# Designing a nanobody against a phytoene/squalene synthase family protein

The target is a phytoene/squalene synthase family protein from Flavobacteriales, and the sequence used may be one domain of it. The site is mostly helical, with some loop residues, and includes both nonpolar and acidic side chains.

Target sequence: MKEIFDIVSYRSSEITTKLYSTSFSLGIKALDRELHKPIYAIYGFVRLADEIVDTFHNFDKETLLSKFKHDTHESIKDKISLNPILNSFQDVVNSYNIDLDLVDTF

Starting nanobody: QVQLQESGGGLVQAGGSLRLSCTASGRTRGIALTGWFRQAPGKEREFVATVLVYLSNTDYADSVKGRFTISRDNAKNTVYLQMNSLKPEDTAVYYCAASRDLGRDEAELYDYWGQGTQVTVSS

A model of the two together, with the target as the first chain:
């Protein structure tokens, strides 16, 4: 059950990345295939964060961003999130020991 | 939105070493790649080295492999290029570049550029 959710999470991040950037999807092909999943997980997360900052002008961006930052931190600590984008992101952060200085800039 | 500032260029004798630094400021969230390009007089800008910001994987032009090393200090938003065994043909203006996409060796896909720093290697 969790294994299936993790698959859904990674595919959701891949879809998110591909929808927001065609040039990004072309560039990823130049990288080793073993990097594709973690790259999509990272940049699905980044693109979602960018939407809060850059696009959601008719919504309470401050509240949305604050919640997003909190949920991100909680997902890394708990090693799970019900948000599929955060779930695959936390898995990569924890599995690859991504520098938390890079995470905190959101 | 992102400002890049290079430092560390200068004049060096062949066989010598230099370390270039590039510090990013402003909205650096989501930068996927940082790297270095260079341009000699009368030539097109060419790829030197790049590093994936989040995963730290590196790539190099064939002409510099084994001599140059790219690295990052994430706390300082700084990318470095350690240049060893310098040759006169390494003489160029070196540009720091950053991209939100995976442009790697294609300069056209980099969103942000520094002003450049001159490296001159004398015989």
């Amino acid at each position: 059950m969790k294994e299936i959710f993790d698959i859904v999470s990674y595919r959701s991040s891949e879809i998110t990345t591909k929808l927001y950037s065609t040039s990004f999807s072309l560039g990823i092909k130049a990288l080793d295939r073993e990097l594709h999943k973690p790259i999509y997980a990272i940049y699905g997360f980044v693109r979602l964060a960018d939407e809060i900052v850059d696009t959601f002008h008719n919504f309470d961006k401050e509240t949305l961003l604050s919640k997003f930052k909190h949920d991100t931190h909680e997902s890394i600590k708990d090693k799970i999130s019900l948000n599929p984008i955060l779930n695959s992101f936390q898995d990569v952060v924890n599995s690859y020991n991504i520098d938390l200085d890079l995470v905190d800039t959101f | 939105q992102v400002q890049l500032q290079e430092s560390g260029g200068g004049l060096v004798q062949a066989g010598g070493s230099l370390r270039l630094s590039c510090t990013a400021s402003g909205r650096t969230r989501g930068i996927a790649l940082t790297g270095w390009f260079r341009q000699a007089p009368g030539k097109e800008r060419e790829f030197v080295a790049t590093v994936l910001v989040y995963l730290s994987n590196t790539d190099y032009a064939d002409s510099v492999k084994g001599r140059f090393t790219i690295s990052r200090d994430n706390a300082k938003n700084t990318v470095y290029l350690q240049m060893n065994s310098l040759k006169p043909e390494d003489t160029a203006v070196y540009y720091c570049a950053a991209s939100r996409d995976l442009g790697r060796d294609e300069a056209e896909l980099y969103d942000y550029w520094g002003q450049g720093t001159q490296v001159t290697v004398s015989s």

All structures and outcomes here are computed predictions, plausible but not verified by measurement. Residues are numbered sequentially along each chain, not by an antibody scheme. Each step mutates the binder's running best, which is at first the starting nanobody.

## Step 1: Arg104Thr

Binder Arg104, in CDR3, only grazes target Leu31. Does predicted binding go down after Arg104Thr?

Result: Yes, it goes down, and the starting design stays. Thr104 rests against target Gly27, but this new contact apparently does not make up for removing the long, charged arginine.

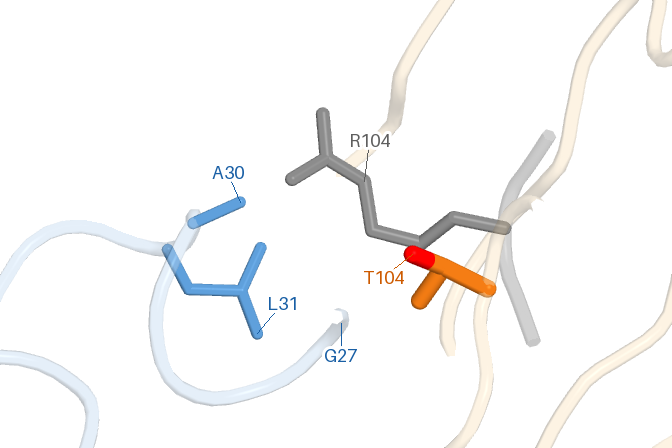
Arg104Thr, with the old side chain in gray, the new one in orange, and target Gly27, Ala30 and Leu31 in blue. Dashes in these pictures mark polar contacts in a single prediction; the text counts only contacts that most of the models share.

## Step 2: Ala32Pro

Binder Ala32, in CDR1, lies against target Tyr43. Should Ala32Pro be considered a predicted downgrade from the running best?

Result: No, it is essentially a lateral move and is not kept. Pro32 meets target Phe24 instead, so trading one aromatic neighbor for another may be an even exchange.

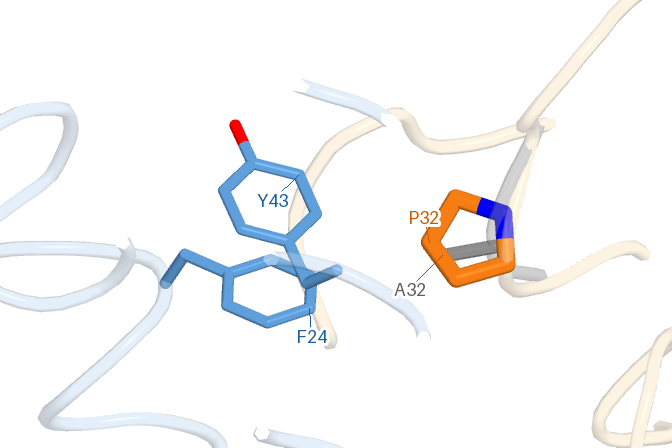
Ala32Pro beside target Phe24 and Tyr43.

## Step 3: Arg29Phe+Ser56Gly+Arg104Thr

Binder Arg29, in CDR1, forms a salt bridge with target Asp50 and leans on target Val53 and Phe106. Ser56, in CDR2, has no lasting contact, and Arg104 grazes target Leu31. Can Arg29Phe+Ser56Gly+Arg104Thr be expected to out-bind the running best?

Result: Yes, it can, and all three mutations are carried forward. Phe29 gives up the salt bridge and settles among target Phe45, Val46, Ala49, Thr105 and Phe106. Gly56 finds no steady partner, while Thr104 skims target Leu26 and Gly27. Burying an aromatic ring in a largely nonpolar patch is a plausible source of the gain, but this step does not isolate it.

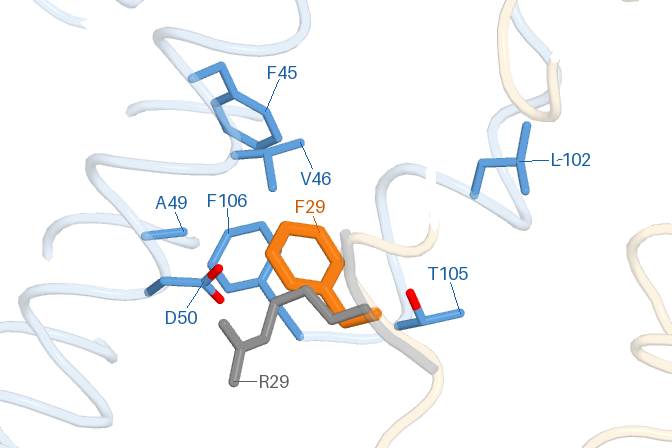
Arg29Phe among target Phe45, Val46, Ala49, Asp50, Leu102, Thr105 and Phe106.

## Step 4: Val53Ile

Binder Val53, in CDR2, rests on target Leu102. Would Val53Ile be a gain or a loss for predicted binding?

Result: Neither one, so valine stays. Ile53 touches the same leucine, and its extra carbon seems to find nothing useful to cover.

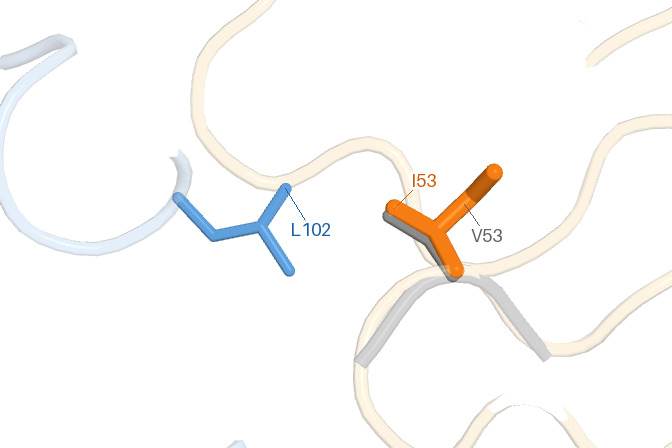
Val53Ile next to target Leu102.

## Step 5: Tyr54Ser

Binder Tyr54, in CDR2, lies against target Ile42, Val46 and Leu102. Does modelled binding drop after Tyr54Ser?

Result: Yes, it drops sharply, and tyrosine stays. Ser54 reaches only target Ile42. Although binder Leu52 picks up target Ile39, binder Phe29 loses target Thr105, binder Val53 loses target Leu102, and framework Asn74 loses its hydrogen bond to target Asp99. The large ring probably both covers nonpolar surface and helps seat its neighbors.

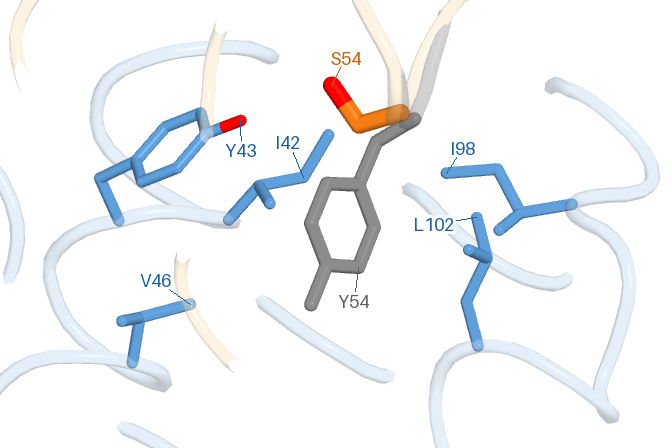
Tyr54Ser with target Ile42, Tyr43, Val46, Ile98 and Leu102.

## Step 6: Leu55Tyr

Binder Leu55, in CDR2, nestles among target Pro38, Ile39, Ile42 and Tyr96. Is Leu55Tyr a predicted downgrade from the running best?

Result: Yes, a large downgrade, and it is discarded. The variant cannot be placed reliably on the target, so its contacts are unknown. A longer, rigid side chain ending in a hydroxyl may not fit this nonpolar pocket.

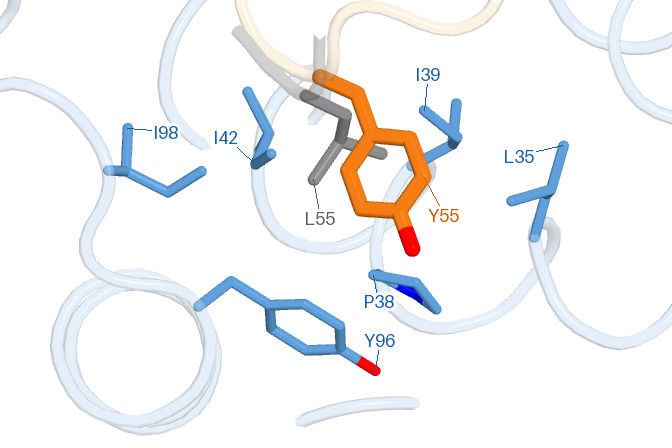
Leu55Tyr with target Leu35, Pro38, Ile39, Ile42, Tyr96 and Ile98.

## Step 7: Leu55Gln

Binder Leu55 still sits among target Pro38, Ile39, Ile42 and Tyr96. Can Leu55Gln out-bind the running best in the prediction?

Result: No, it falls far short, and leucine stays. No dependable arrangement of the complex emerges. Glutamine is close to leucine in size, so the likely problem is burying a polar amide without good hydrogen-bond partners.

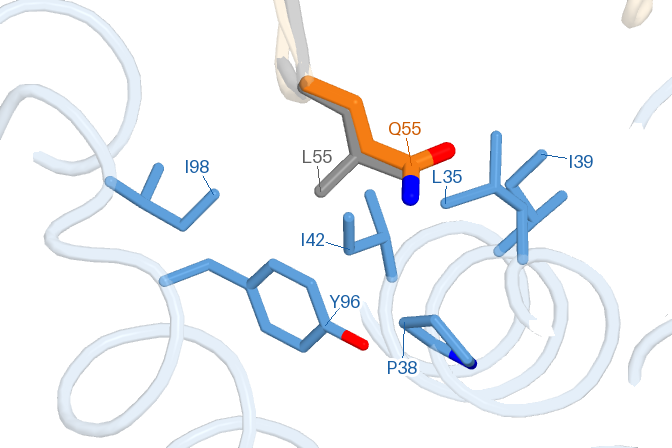
Leu55Gln laid onto the earlier design's pose, with target Leu35, Pro38, Ile39, Ile42, Tyr96 and Ile98.

## Step 8: Arg27His

Binder Arg27, in CDR1, forms salt bridges with target Asp50 and Asp54. Would Arg27His be a gain or a loss for computed binding?

Result: Neither one, and arginine stays. His27 has no persistent contact with the target. The salt bridges thus seem to add little, as often happens when water competes for charged groups.

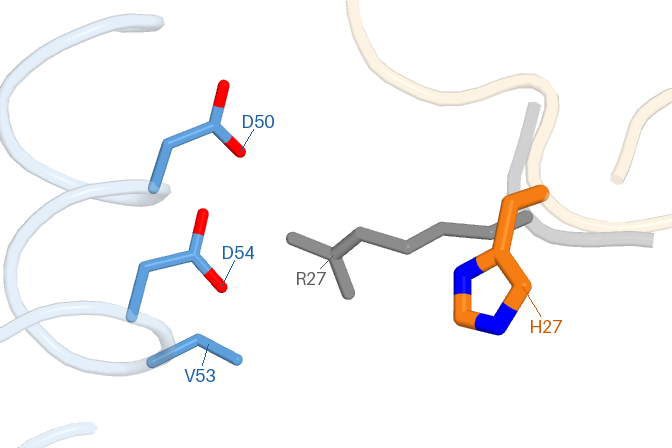
Arg27His near target Asp50, Val53 and Asp54.

## Step 9: Tyr54Arg

Binder Tyr54 covers target Ile42, Val46 and Leu102. Does predicted binding go down after Tyr54Arg?

Result: Yes, it goes far down, and the mutation is dropped. The variant's placement is too uncertain to read contacts from. Arginine is large, so size alone appears insufficient here, and its charge probably suits the nonpolar surface poorly.

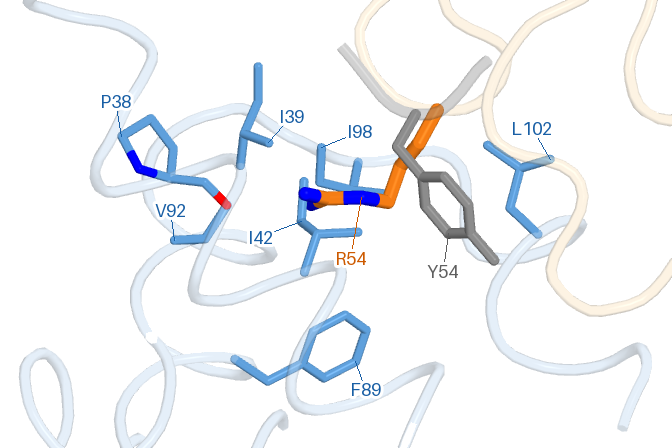
Tyr54Arg laid onto the earlier design's pose, with target Pro38, Ile39, Ile42, Phe89, Val92, Ile98 and Leu102.

## Step 10: Gly30Ser+Val53Ser+Glu106Arg

In the binder, Gly30 of CDR1 brushes target Val46, Val53 rests on target Leu102, and Glu106 of CDR3 has no steady partner. Should Gly30Ser+Val53Ser+Glu106Arg count as a predicted downgrade?

Result: No, it is essentially a lateral move, and none of the mutations is kept. Ser30 lightly touches target Val46 and Asp50, Ser53 grazes target Leu102, and Arg106 skims target Leu26. Binder Tyr54 gains target Ile98 and binder Thr104 gains target Ala30, but binder Arg100 comes near the like-charged target Arg47. Small gains and losses may cancel.

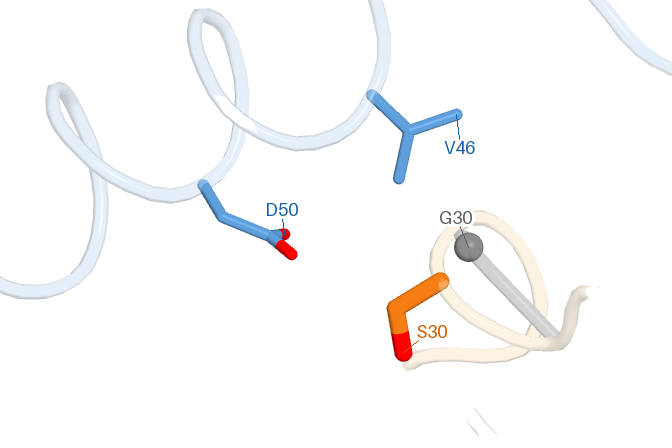
Gly30Ser beside target Val46 and Asp50.

## Step 11: Asp105Asn

Binder Asp105, in CDR3, makes no lasting contact with the target. Can Asp105Asn be expected to out-bind the running best?

Result: Yes, it can, and it becomes the running best. Asn105 has no steady partner either, so contacts do not explain the gain. Removing a negative charge might alter the loop's shape or its longer-range electrostatics.

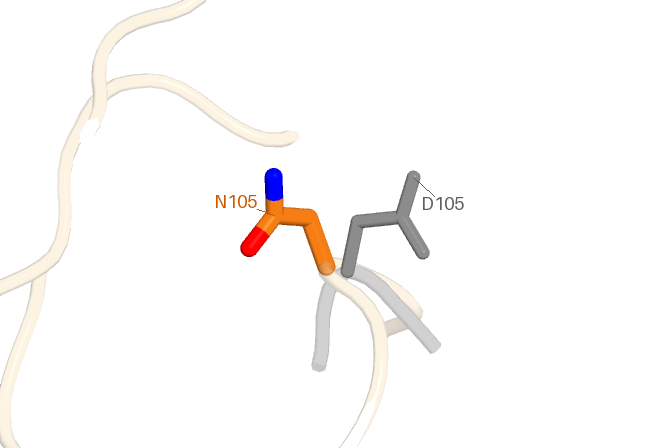
Asp105Asn, with no target residue close enough to draw.

## Step 12: Phe29Lys

Binder Phe29 sits among target Phe45, Val46, Ala49, Thr105 and Phe106. Would Phe29Lys be a gain or a loss for predicted binding?

Result: A large loss, so phenylalanine stays. Lys29 keeps target Thr105 and Phe106 and hydrogen-bonds to the backbone of that threonine, but leaves Phe45, Val46 and Ala49. Elsewhere, the backbone of binder Ala32 gains a hydrogen bond to target Tyr43, and binder Tyr54 picks up target Val46. Together with step 3, this suggests that the patch prefers a nonpolar ring to a flexible, positive side chain.

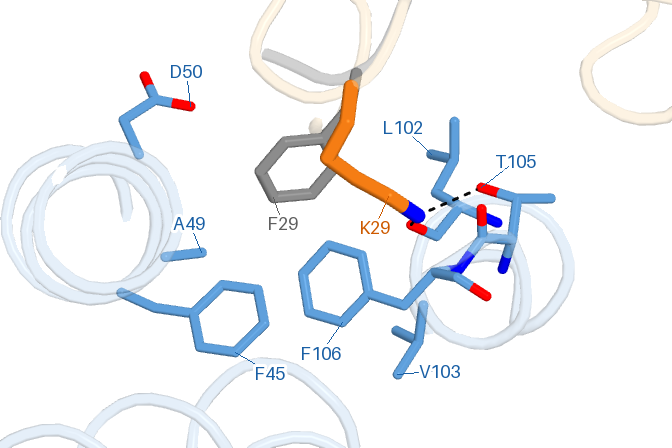
Phe29Lys among target Phe45, Ala49, Asp50, Leu102, Val103, Thr105 and Phe106.

## Step 13: Tyr54Pro

In the running best, binder Tyr54 contacts target Ile42 and Leu102. Does computed binding fall after Tyr54Pro?

Result: Yes, it falls steeply, and tyrosine stays. Pro54 retains only target Ile42 while binder Leu52 gains target Ile39, as happened with serine. Proline may also distort the loop, but loss of the aromatic ring is the explanation that fits serine, arginine and proline alike.

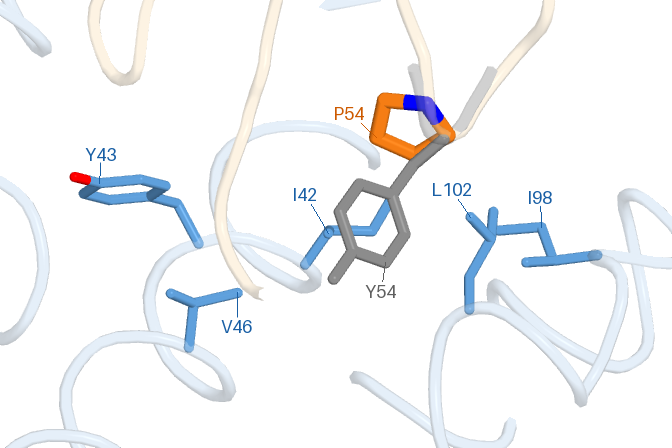
Tyr54Pro with target Ile42, Tyr43, Val46, Ile98 and Leu102.

## Step 14: Leu102Met

The binder's own Leu102, in CDR3, lies on target Phe24, Gly27, Ile28 and Ile39. Is Leu102Met a predicted downgrade from the running best?

Result: No, it is a sideways move, and leucine stays. Met102 touches the same residues, suggesting that this patch accepts another nonpolar side chain of similar volume.

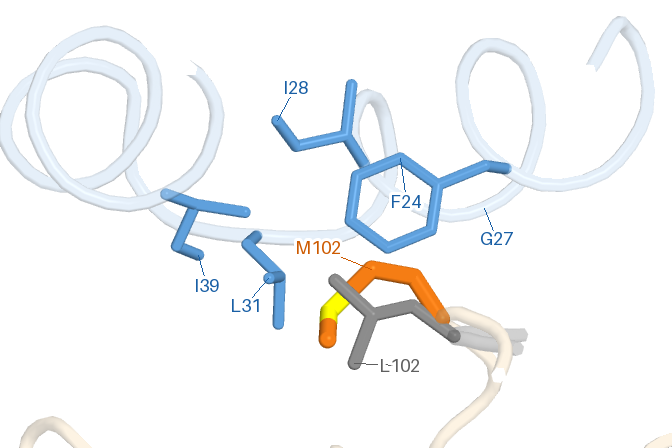
Leu102Met against target Phe24, Gly27, Ile28, Leu31 and Ile39.

## Step 15: Arg100Asp+Leu102Val+Gly103Lys

In the binder's CDR3, Arg100 grazes target Phe24, Leu102 covers target Phe24, Gly27, Ile28 and Ile39, and Gly103 has no regular contact. Can Arg100Asp+Leu102Val+Gly103Lys out-bind the running best in the prediction?

Result: No, it falls short and is set aside. The backbone of Asp100 hydrogen-bonds to target Tyr43, Val102 keeps leucine's partners and adds target Leu31, and Lys103 skims target Gly27. Binder Tyr54 also gains target Val46. These added contacts do not explain the decline, and no single mutation can be blamed.

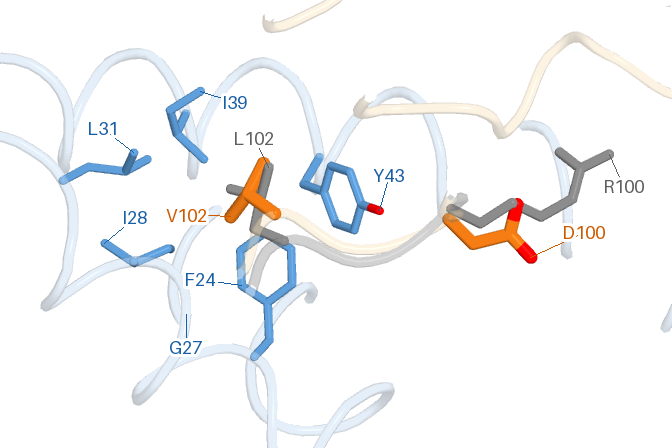
Leu102Val and Arg100Asp with target Phe24, Gly27, Ile28, Leu31, Ile39 and Tyr43.

## Step 16: Arg100Val

Binder Arg100 makes only glancing contact with target Phe24. Would Arg100Val be a gain or a loss for modelled binding?

Result: A loss, so arginine stays. Val100 grazes the same residue, leaving the contacts uninformative. Both variants that replace Arg100 fare worse, which hints that it contributes through loop shape or charge.

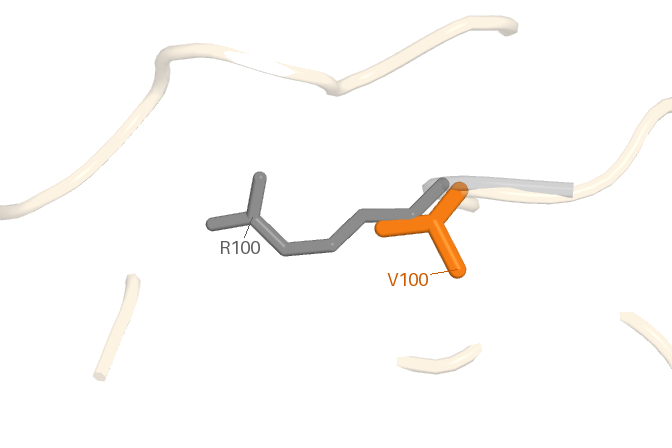
Arg100Val, with no target residue near enough to show.

## Step 17: Leu55Phe

Binder Leu55 occupies the pocket formed by target Pro38, Ile39, Ile42 and Tyr96. Does predicted binding go down after Leu55Phe?

Result: Yes, it goes down, and leucine stays. Phe55 keeps those partners and adds target Leu35, Val92 and Ile98, while binder Asn57 loses its contact with target Leu35. Touching more residues need not mean fitting better. The ring may crowd the pocket, though it is tolerated better than the hydroxyl-bearing tyrosine.

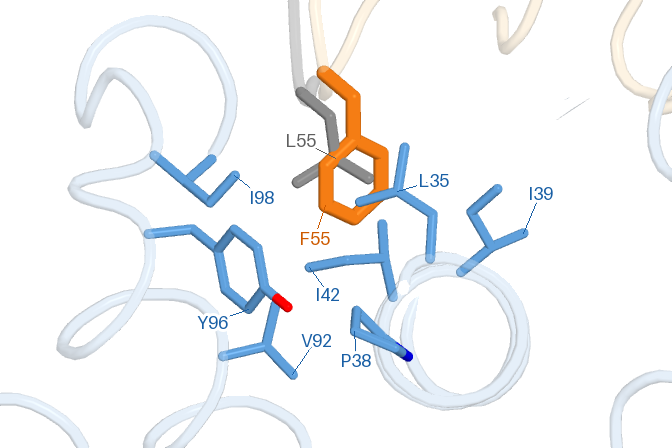
Leu55Phe among target Leu35, Pro38, Ile39, Ile42, Val92, Tyr96 and Ile98.

## Step 18: Gly30Ser+Ile31Leu+Leu55Ile

Binder Gly30 brushes target Val46, its CDR1 neighbor Ile31 has no steady contact, and Leu55 fills the pocket just described. Should Gly30Ser+Ile31Leu+Leu55Ile be considered a predicted downgrade?

Result: Yes, a downgrade, and it is not kept. Ser30 hydrogen-bonds to target Asp50 and Leu31 grazes target Tyr43, but Ile55 holds only target Ile42. Binder Arg27 gains target Val53, binder Tyr54 gains target Val46, and the backbone of binder Ala32 hydrogen-bonds to target Tyr43, while binder Val53 loses target Leu102. Isoleucine branches nearer the backbone and may fill the pocket poorly, although its effect is not isolated here.

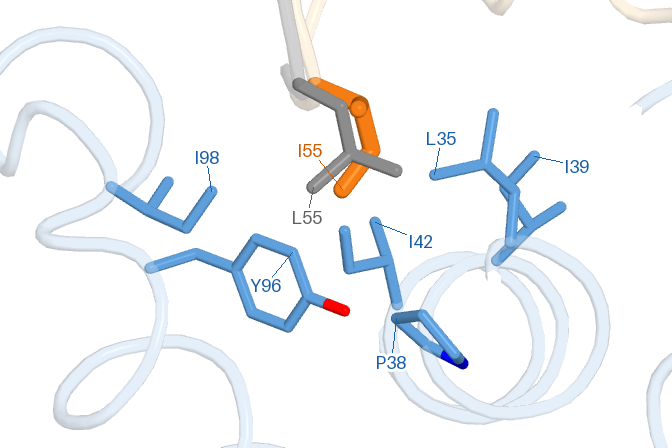
Leu55Ile with target Leu35, Pro38, Ile39, Ile42, Tyr96 and Ile98.

## Step 19: Tyr110Phe

Binder Tyr110, in CDR3, has no persistent contact with the target. Can Tyr110Phe be expected to out-bind the running best?

Result: Yes, it can, and it is kept. Phe110 likewise has no steady partner, and binder Leu102 loses target Ile28, so contacts do not account for the gain. Removing the hydroxyl may change how CDR3 settles against the rest of the nanobody.

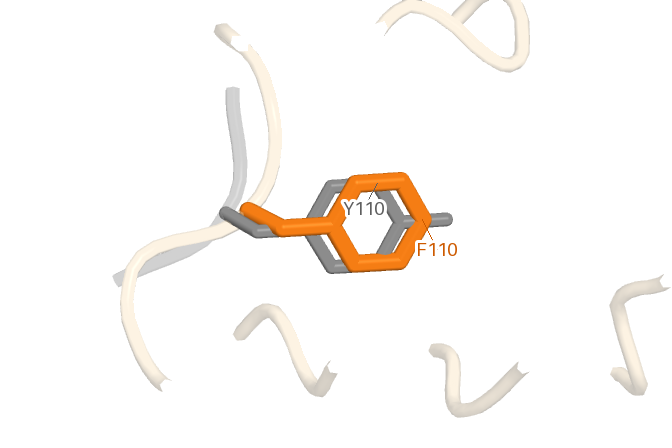
Tyr110Phe, with no target residue close enough to draw.

## The final design

The overall best is Arg29Phe+Ser56Gly+Arg104Thr+Asp105Asn+Tyr110Phe. It is predicted to be far better than the starting nanobody, and its interface is modelled with confidence.

Final sequence: QVQLQESGGGLVQAGGSLRLSCTASGRTFGIALTGWFRQAPGKEREFVATVLVYLGNTDYADSVKGRFTISRDNAKNTVYLQMNSLKPEDTAVYYCAASRDLGTNEAELFDYWGQGTQVTVSS

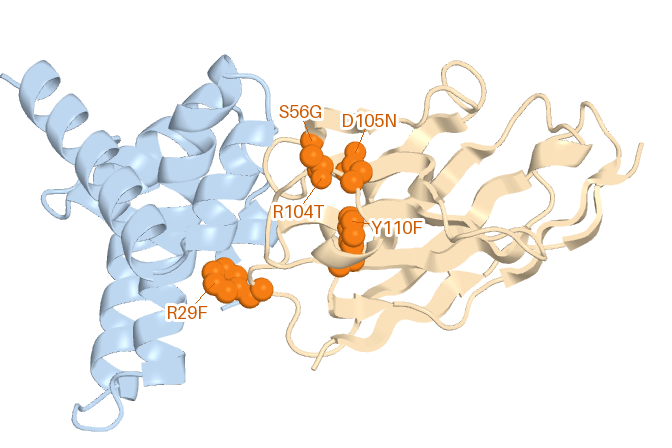
The whole final complex, with the target in pale blue, the binder in pale orange, and side chains that differ from the start as orange spheres.

## What this target wants from a binder

The predictions favor well-fitted nonpolar contact, carried chiefly by binder positions 29, 54 and 55. Position 29 does best with phenylalanine against target Phe45, Val46, Ala49, Thr105 and Phe106. Position 54 favors the tyrosine ring over target Ile42, Tyr43 and Leu102. Position 55 favors leucine's particular shape among target Pro38, Ile39, Ile42 and Tyr96.

Other contacts appear more forgiving. Binder position 102 takes leucine or methionine, position 53 takes valine or isoleucine, and histidine can replace Arg27 with little predicted change despite the lost salt bridges. In CDR3, the predictions also favor Arg100, Asn105 and Phe110, for reasons that direct contacts do not reveal.

The predictions argue against a positive charge at binder position 29, a small or positively charged residue at 54, and a polar or aromatic one at 55. They also caution against judging a design by added contacts alone, since several variants gain hydrogen bonds or neighbors and still fare worse.